Antibody replacements against an organic solvent tolerance-like domain

The target is a bacterial organic solvent tolerance-like N-terminal domain-containing protein, possibly just one domain of it. The site spans strands and nearby loops, mixing nonpolar, polar and charged side chains.

Target sequence: MKKRLWIGLILFCFLLTKYSYAIDGSELTITADKAVWDKKQGVTVLSGKVVVAKGKASFTADMVEITGQMGKIKALKGTGNIHFSDLERDITMLADRIELSDWEKQITASGKVKITRKETIADADTAVYSQSQQRVVLTGAATISQPNGNISGKKIIYHLQEERLEVIEGVRAWWKW

The binder is an antibody Fv with heavy (HC) and light (LC) chains, each numbered sequentially rather than by an antibody scheme.

Starting sequences: VH: QVQLQESGPGLVKPSETLSLTCTVSGFSVGGSIWHWVRQAPGKGLEWLGVIYDSGFTNYNTPFTSRLTISVDTSKNQFSLKLSSVTAADTAVYYCARMLGFALNHWGQGTLVTVSS VL: EIVLTQSPDFQSVTPKEKVTITCRASQSVVYNLHWYQQKPDQSPKLLIKHASTLQSGIPSRFSGSGSGTDFTLTINSLEAEDAATYYCQQHGFREITFGQGTKLEIK

Computed backbone of the complex, before any changes:
Amino acid sequence: MKKRLWIGLILFCFLLTKYSYAIDGSELTITADKAVWDKKQGVTVLSGKVVVAKGKASFTADMVEITGQMGKIKALKGTGNIHFSDLERDITMLADRIELSDWEKQITASGKVKITRKETIADADTAVYSQSQQRVVLTGAATISQPNGNISGKKIIYHLQEERLEVIEGVRAWWKW
Amino acid sequence: QVQLQESGPGLVKPSETLSLTCTVSGFSVGGSIWHWVRQAPGKGLEWLGVIYDSGFTNYNTPFTSRLTISVDTSKNQFSLKLSSVTAADTAVYYCARMLGFALNHWGQGTLVTVSS
Amino acid sequence: EIVLTQSPDFQSVTPKEKVTITCRASQSVVYNLHWYQQKPDQSPKLLIKHASTLQSGIPSRFSGSGSGTDFTLTINSLEAEDAATYYCQQHGFREITFGQGTKLEIK
């Protein structure tokens, strides 16, 4: 009776343990308070203080949904209090949601996005990094602020290779020297 | 250069509301993320809460029922109200600016004494 | 809540020696761990951001390392002006927490 109840409780209450995954010789690590694997749907849901890390890039979230299998993750979607860091690019970000498609090929952040690099702050409703297009697109009340100035518009496009900034529609700039 | 300066009464009676203002110069208060931190005499640093430029606030759990942080963009200030104070709330209070999850700029601090 | 535990609480050290201070987090913050110096009657000063990034104007004898739950602040060749209390701070999640502090005194 006790043994059956114990086994039932363990199976019914998911383990509050940490999980690690290895992908292509680089380590992707994920930790959480709770994990639910749905093999039939091909989805894993992690909840409670979720940490996702690979190398010098990482984010934390309240919940993460993983589509795909270990070694072949297709998409990773984080929701709730996103704290993202990329130490190689010297970037940090706050957002409500983050989605990584084909791991690092496209990163979408949404909901009160704030990106910080050194003394530069970028704010928007949505930010999209595209590896194929080598650009970051900020949309929705987009603003880039520095200590002595800012620029805003409906959309801001930063072209990574050209190091060129486009500000589109409703452009407003303020500058102090 | 960004400068932060705390101001308010240095003495508050028990059960009353502690009210402090942080005046920001060299930067717009609406363009950054602002924190309050305190330090009881001889003790360590204790985070109180944060206000984002969107107006969103997040308070340290023990203070959620007593703490209000607000922004006045017209005066380039943000403020702290802590209700129902006791002697345990005696501390030096700091305002601070966050960049990239760290507190880069700090005010000089102001001592608030709660005396019965 | 993520608890940060520093070690040691107090250390009396000789000038020119290497000093190591540790900070252990109760849960991984990956690299979201920062170090501050506070001299008596002064505001805290940010030394190191994101575990290892030395801030402008901070002497190169200061360095930081670690990730996840275990972090170290190192002072190579301690100087008298380094007598202070040192704090670690995390912001991996909704709340900020500080370590309890490590006080360094010079012999």

All structures and outcomes here are computed, with binding inferred from modelled complexes rather than measured. Each design is made from, and compared with, the best so far, called the parent sequence.

Q: LC H91G removes a CDR-L3 histidine that rests against target His83. Is this design predicted to bind less or more avidly than the parent sequence?

A: Far less avidly, so it is dropped. No reliable complex emerges to show new contacts. Losing the ring probably costs packing, and glycine may also loosen the loop.

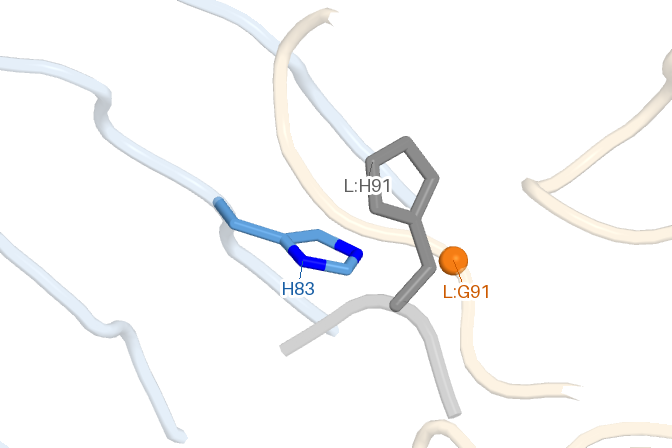
LC H91G beside target His83, with the old side chain gray, the new one orange and target residues blue. The close-ups each come from a single predicted structure, whose polar contacts are dashed; some don't hold up in repeat predictions, and the text doesn't count them.

Q: HC Phe101 touches target His83, Thr92 and Leu94. LC Phe93 touches target Lys49, Val51 and Thr60, with a backbone hydrogen bond to His83. Does HC F101H/LC F93S leave modelled binding better or worse?

A: Much worse, and neither replacement is kept. The binder's placement becomes uncertain. Trading nonpolar rings for polar groups plausibly weakens packing, but this design cannot apportion the blame.

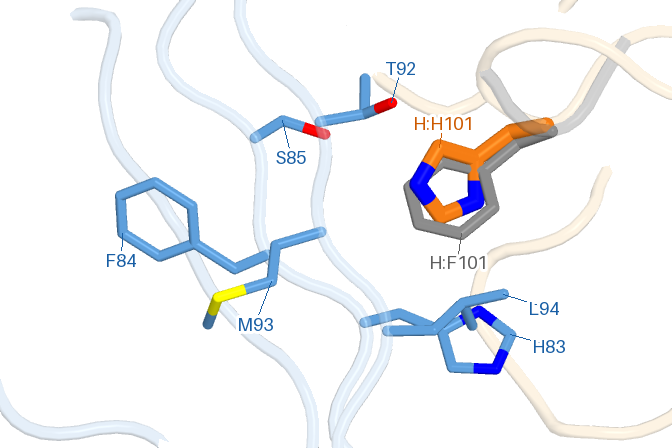
HC F101H, overlaid on the parent's pose, near target His83, Thr92 and Leu94.

Q: LC Val30, in CDR-L1, sits against target Ala53 and Ser58. Does LC V30I make this a weaker binder in the prediction?

A: Yes, far weaker, so valine stays. An extra methyl group may crowd a snug spot, but there is no dependable structure to confirm that.

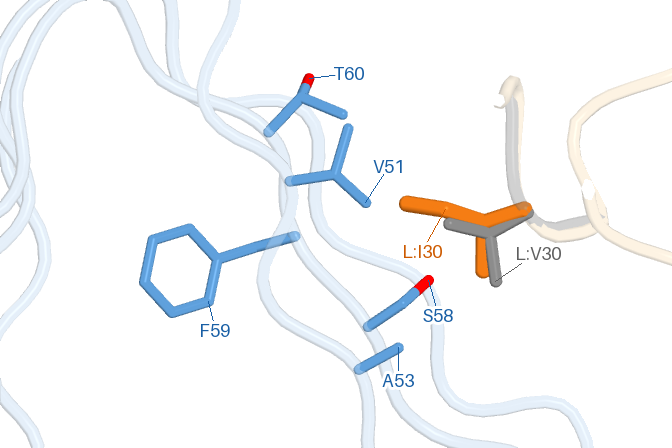
LC V30I, overlaid on the parent's pose, near target Val51, Ala53 and Ser58.

Q: HC F101H alone changes the CDR-H3 ring lying on target His83, Thr92 and Leu94. How would you rate its expected effect on binding?

A: Very harmful, most likely, and phenylalanine stays. This replacement is enough to leave the complex unresolved. Histidine, though aromatic, is smaller and more polar, and probably suits the surface around target Leu94 poorly.

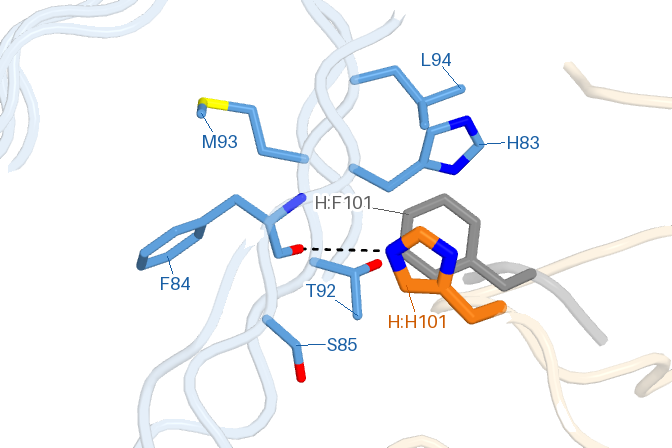
HC F101H with target His83, Thr92, Leu94 and their neighbours.

Q: HC F56D replaces a CDR-H2 phenylalanine that has no consistent target contact. Should we expect less or more avid binding?

A: More avid binding is predicted, and this becomes the parent sequence. HC Asp56 forms a salt bridge with target Lys112. The gain likely comes from exchanging an idle ring for a complementary charge.

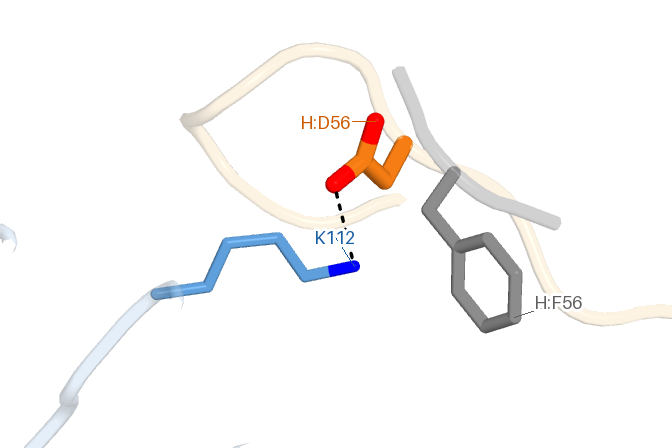
HC F56D with target Lys112.

Q: In CDR-H1, HC Gly30 makes no lasting contact and HC Ser32 only grazes target Ile121. Does HC G30S/S32N leave computed binding better or worse?

A: Better, and both replacements carry forward. HC Ser30 still lacks a partner and HC Asn32 still grazes Ile121. Between them, however, HC Gly31 gains a backbone hydrogen bond to target Lys114. Meanwhile HC Phe27 leaves target Gln146 and Pro147, and LC Gln27 leaves target Lys49. The loop may settle more favorably, though neither replacement can be credited alone.

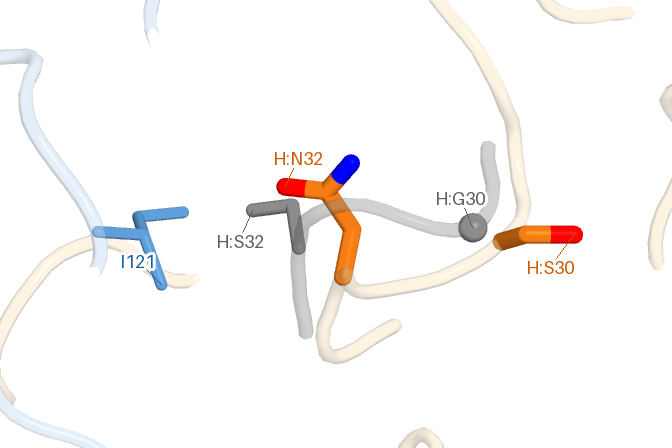
HC G30S/S32N with target Ile121.

Q: HC Gly100, in CDR-H3, lightly brushes target Thr92 and Thr116. Does HC G100S weaken predicted binding?

A: No, it is about unchanged, and the parent sequence stands. HC Ser100 rests on target Thr92, and LC Lys49 gains a salt bridge with target Asp90. These added contacts do not explain the lack of improvement.

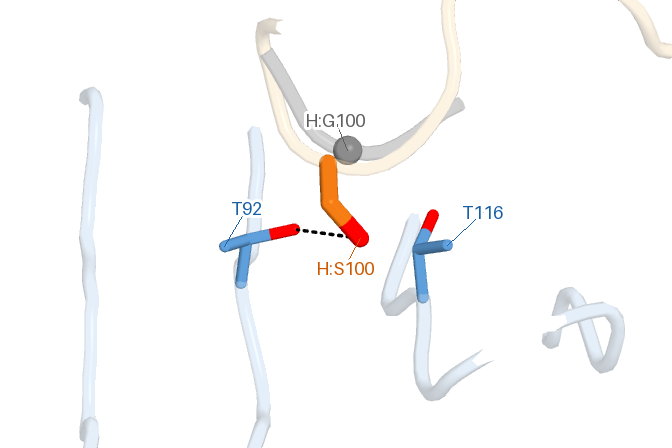
HC G100S with target Thr92 and Thr116.

Q: HC Phe101 covers target His83, Thr92 and Leu94, while LC His50, in CDR-L2, meets target Leu87 and Thr92. How would you rate HC F101Y/LC H50W?

A: Most likely very harmful to binding, as modelled, so both are discarded. No trustworthy arrangement is found. Enlarging two rings near target Thr92 may overfill the space, although either replacement could be responsible.

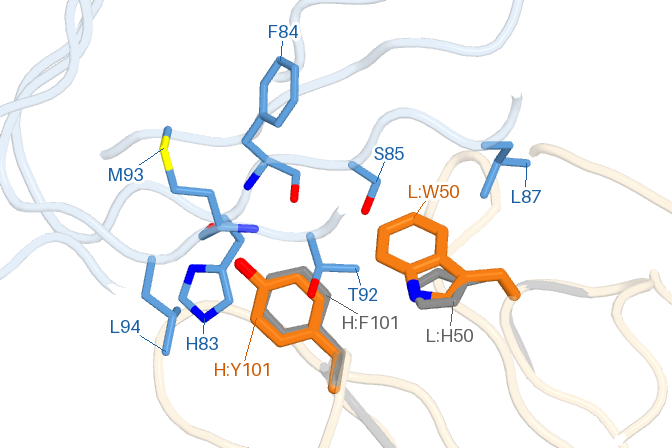
HC F101Y/LC H50W, overlaid on the parent's pose, near target His83, Leu87, Thr92 and Leu94.

Q: HC F101A/LC G92E changes that same phenylalanine and a CDR-L3 glycine with a backbone hydrogen bond to target Thr60. Is the design expected to bind less or more avidly?

A: Less avidly, and it is set aside. HC Ala101 scarcely reaches target His83 and Thr92. LC Glu92 hydrogen-bonds to target His83 instead of Thr60, and LC Asn32 gains a hydrogen bond to target Ser85. These polar contacts perhaps fail to repay the lost ring packing, but the two effects are not separated.

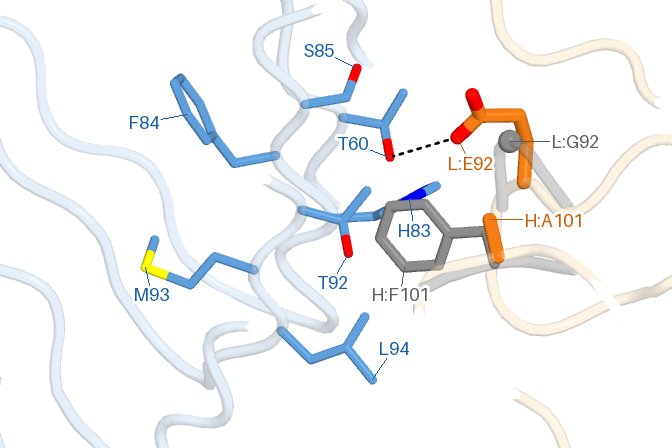
HC F101A/LC G92E with target Thr60, His83, Ser85, Thr92 and Leu94.

Q: LC G92L puts leucine in place of the glycine bonded to target Thr60. Is predicted binding better or worse?

A: Better, making this the parent sequence. LC Leu92 keeps the backbone bond, lays its side chain on target Thr60 and adds a backbone hydrogen bond to target His83. LC His91 also gains a backbone bond to His83, while LC Val30 loses touch with target Ser58. Leucine plausibly fills spare room and steadies the loop against the target's strands.

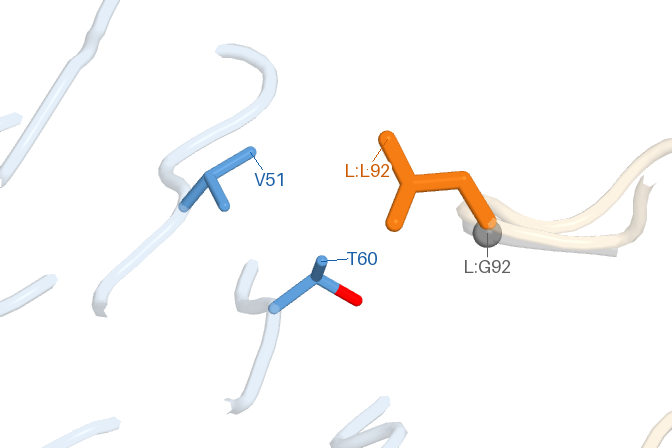
LC G92L with target Val51 and Thr60.

Q: HC Gly31 has a backbone hydrogen bond to target Lys114. Does HC G31Y make a weaker binder in the model?

A: No, predicted binding is essentially unchanged, and glycine stays. HC Tyr31 preserves the bond and leans on target Thr143. That contact may be too peripheral to matter.

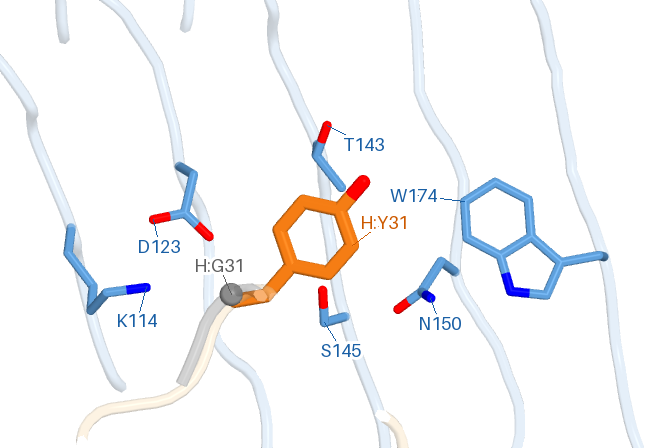
HC G31Y with target Lys114, Thr143 and nearby residues.

Q: HC G31Q/LC L92F alters the glycine bonded to target Lys114 and the leucine engaging target Thr60 and His83. How would you rate its expected effect on binding?

A: Harmful, most likely, so the parent sequence stands. HC Gln31 keeps the backbone bond. LC Phe92 touches target Ser58, Phe59, Thr60 and His83 and stays bonded to Thr60. LC Gln27 gains contact with target Lys49, and LC Val30 with target Ala53 and Ser58. However, LC positions 91, 92 and 93 all lose their backbone bonds to His83, which may outweigh the added packing.

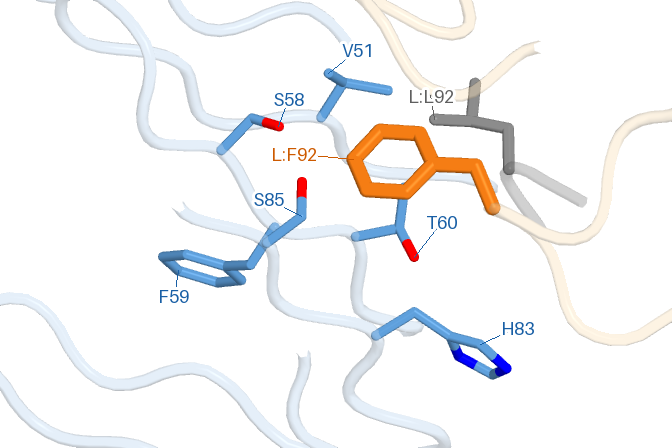
LC L92F with target Ser58, Phe59, Thr60 and His83.

Q: LC L92F alone replaces the leucine that lies on target Thr60 and bonds to Thr60 and His83. Is modelled binding less or more avid?

A: Less avid, so leucine stays. LC Phe92 spreads over target Val51, Ser58, Phe59, Thr60 and His83, keeping the Thr60 bond. HC Phe101 reaches target Phe84, and LC Val30 regains target Ser58. Yet LC positions 91 and 92 again lose their backbone bonds to His83, suggesting that the bulkier ring shifts the loop out of alignment.

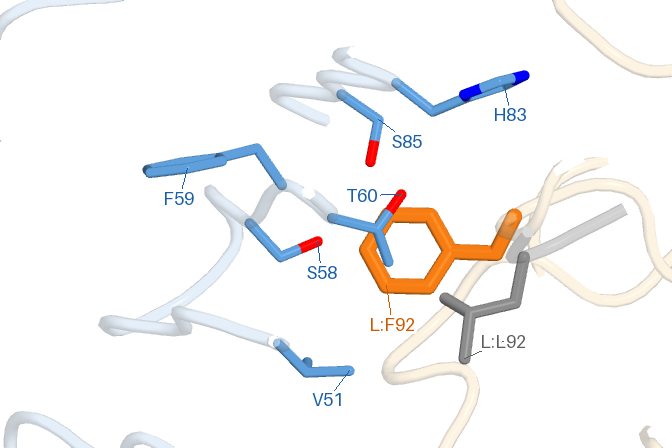
LC L92F with target Val51, Ser58, Phe59, Thr60 and His83.

Q: HC Asn32 only skims target Ile121. Does HC N32Y leave predicted binding better or worse?

A: Neither; it looks about equal, and asparagine stays. HC Tyr32 now sits against Ile121, but that closer contact apparently adds little.

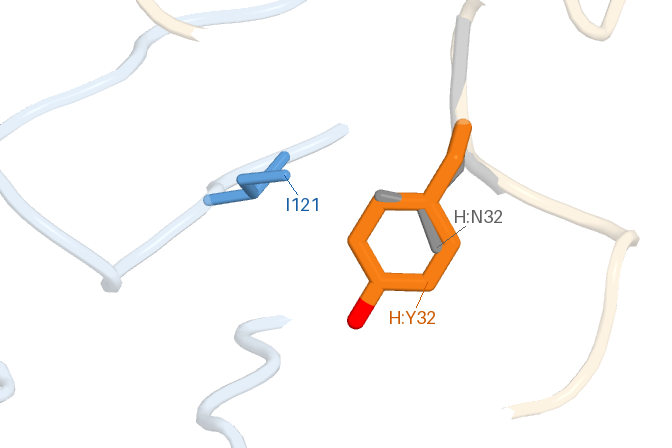
HC N32Y with target Ile121.

The best design overall carries HC G30S/S32N/F56D and LC G92L, and is predicted to bind far better than the start, with a confidently modelled interface.

Final sequences: VH: QVQLQESGPGLVKPSETLSLTCTVSGFSVSGNIWHWVRQAPGKGLEWLGVIYDSGDTNYNTPFTSRLTISVDTSKNQFSLKLSSVTAADTAVYYCARMLGFALNHWGQGTLVTVSS VL: EIVLTQSPDFQSVTPKEKVTITCRASQSVVYNLHWYQQKPDQSPKLLIKHASTLQSGIPSRFSGSGSGTDFTLTINSLEAEDAATYYCQQHLFREITFGQGTKLEIK

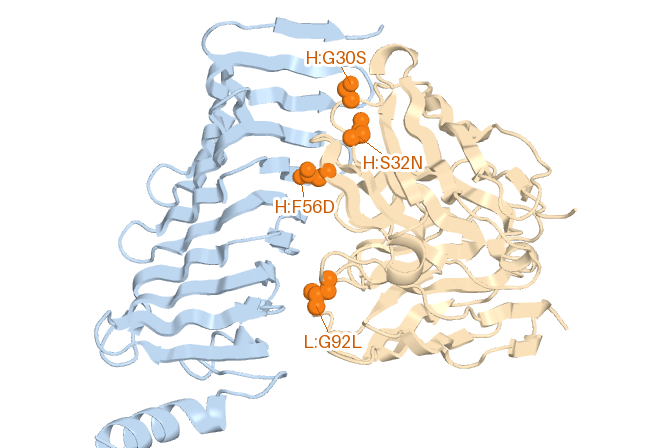
The whole final complex, with the target pale blue, the binder pale orange and side chains that differ from the start as orange spheres.

The predictions favor an interface built around target His83. They prefer phenylalanine at HC 101, covering target His83, Thr92 and Leu94, and a CDR-L3 whose backbone bonds to target Thr60 and His83. In that loop, histidine beats glycine at LC 91, and leucine beats both glycine and phenylalanine at LC 92. LC Phe93 and LC His50 also supply packing, though neither is tested alone.

Farther along the site, the predictions favor an acid at HC 56 facing target Lys112, alongside the existing salt bridges from HC Asp53 to target Lys114 and HC Arg97 to target Glu119. They also favor HC Ser30 and Asn32 as a pair, while tyrosine at HC 31 or 32 and serine at HC 100 offer no clear gain. They argue against histidine at HC 101, isoleucine for LC Val30, and bulk that adds packing at the expense of the backbone hydrogen bonds to target His83.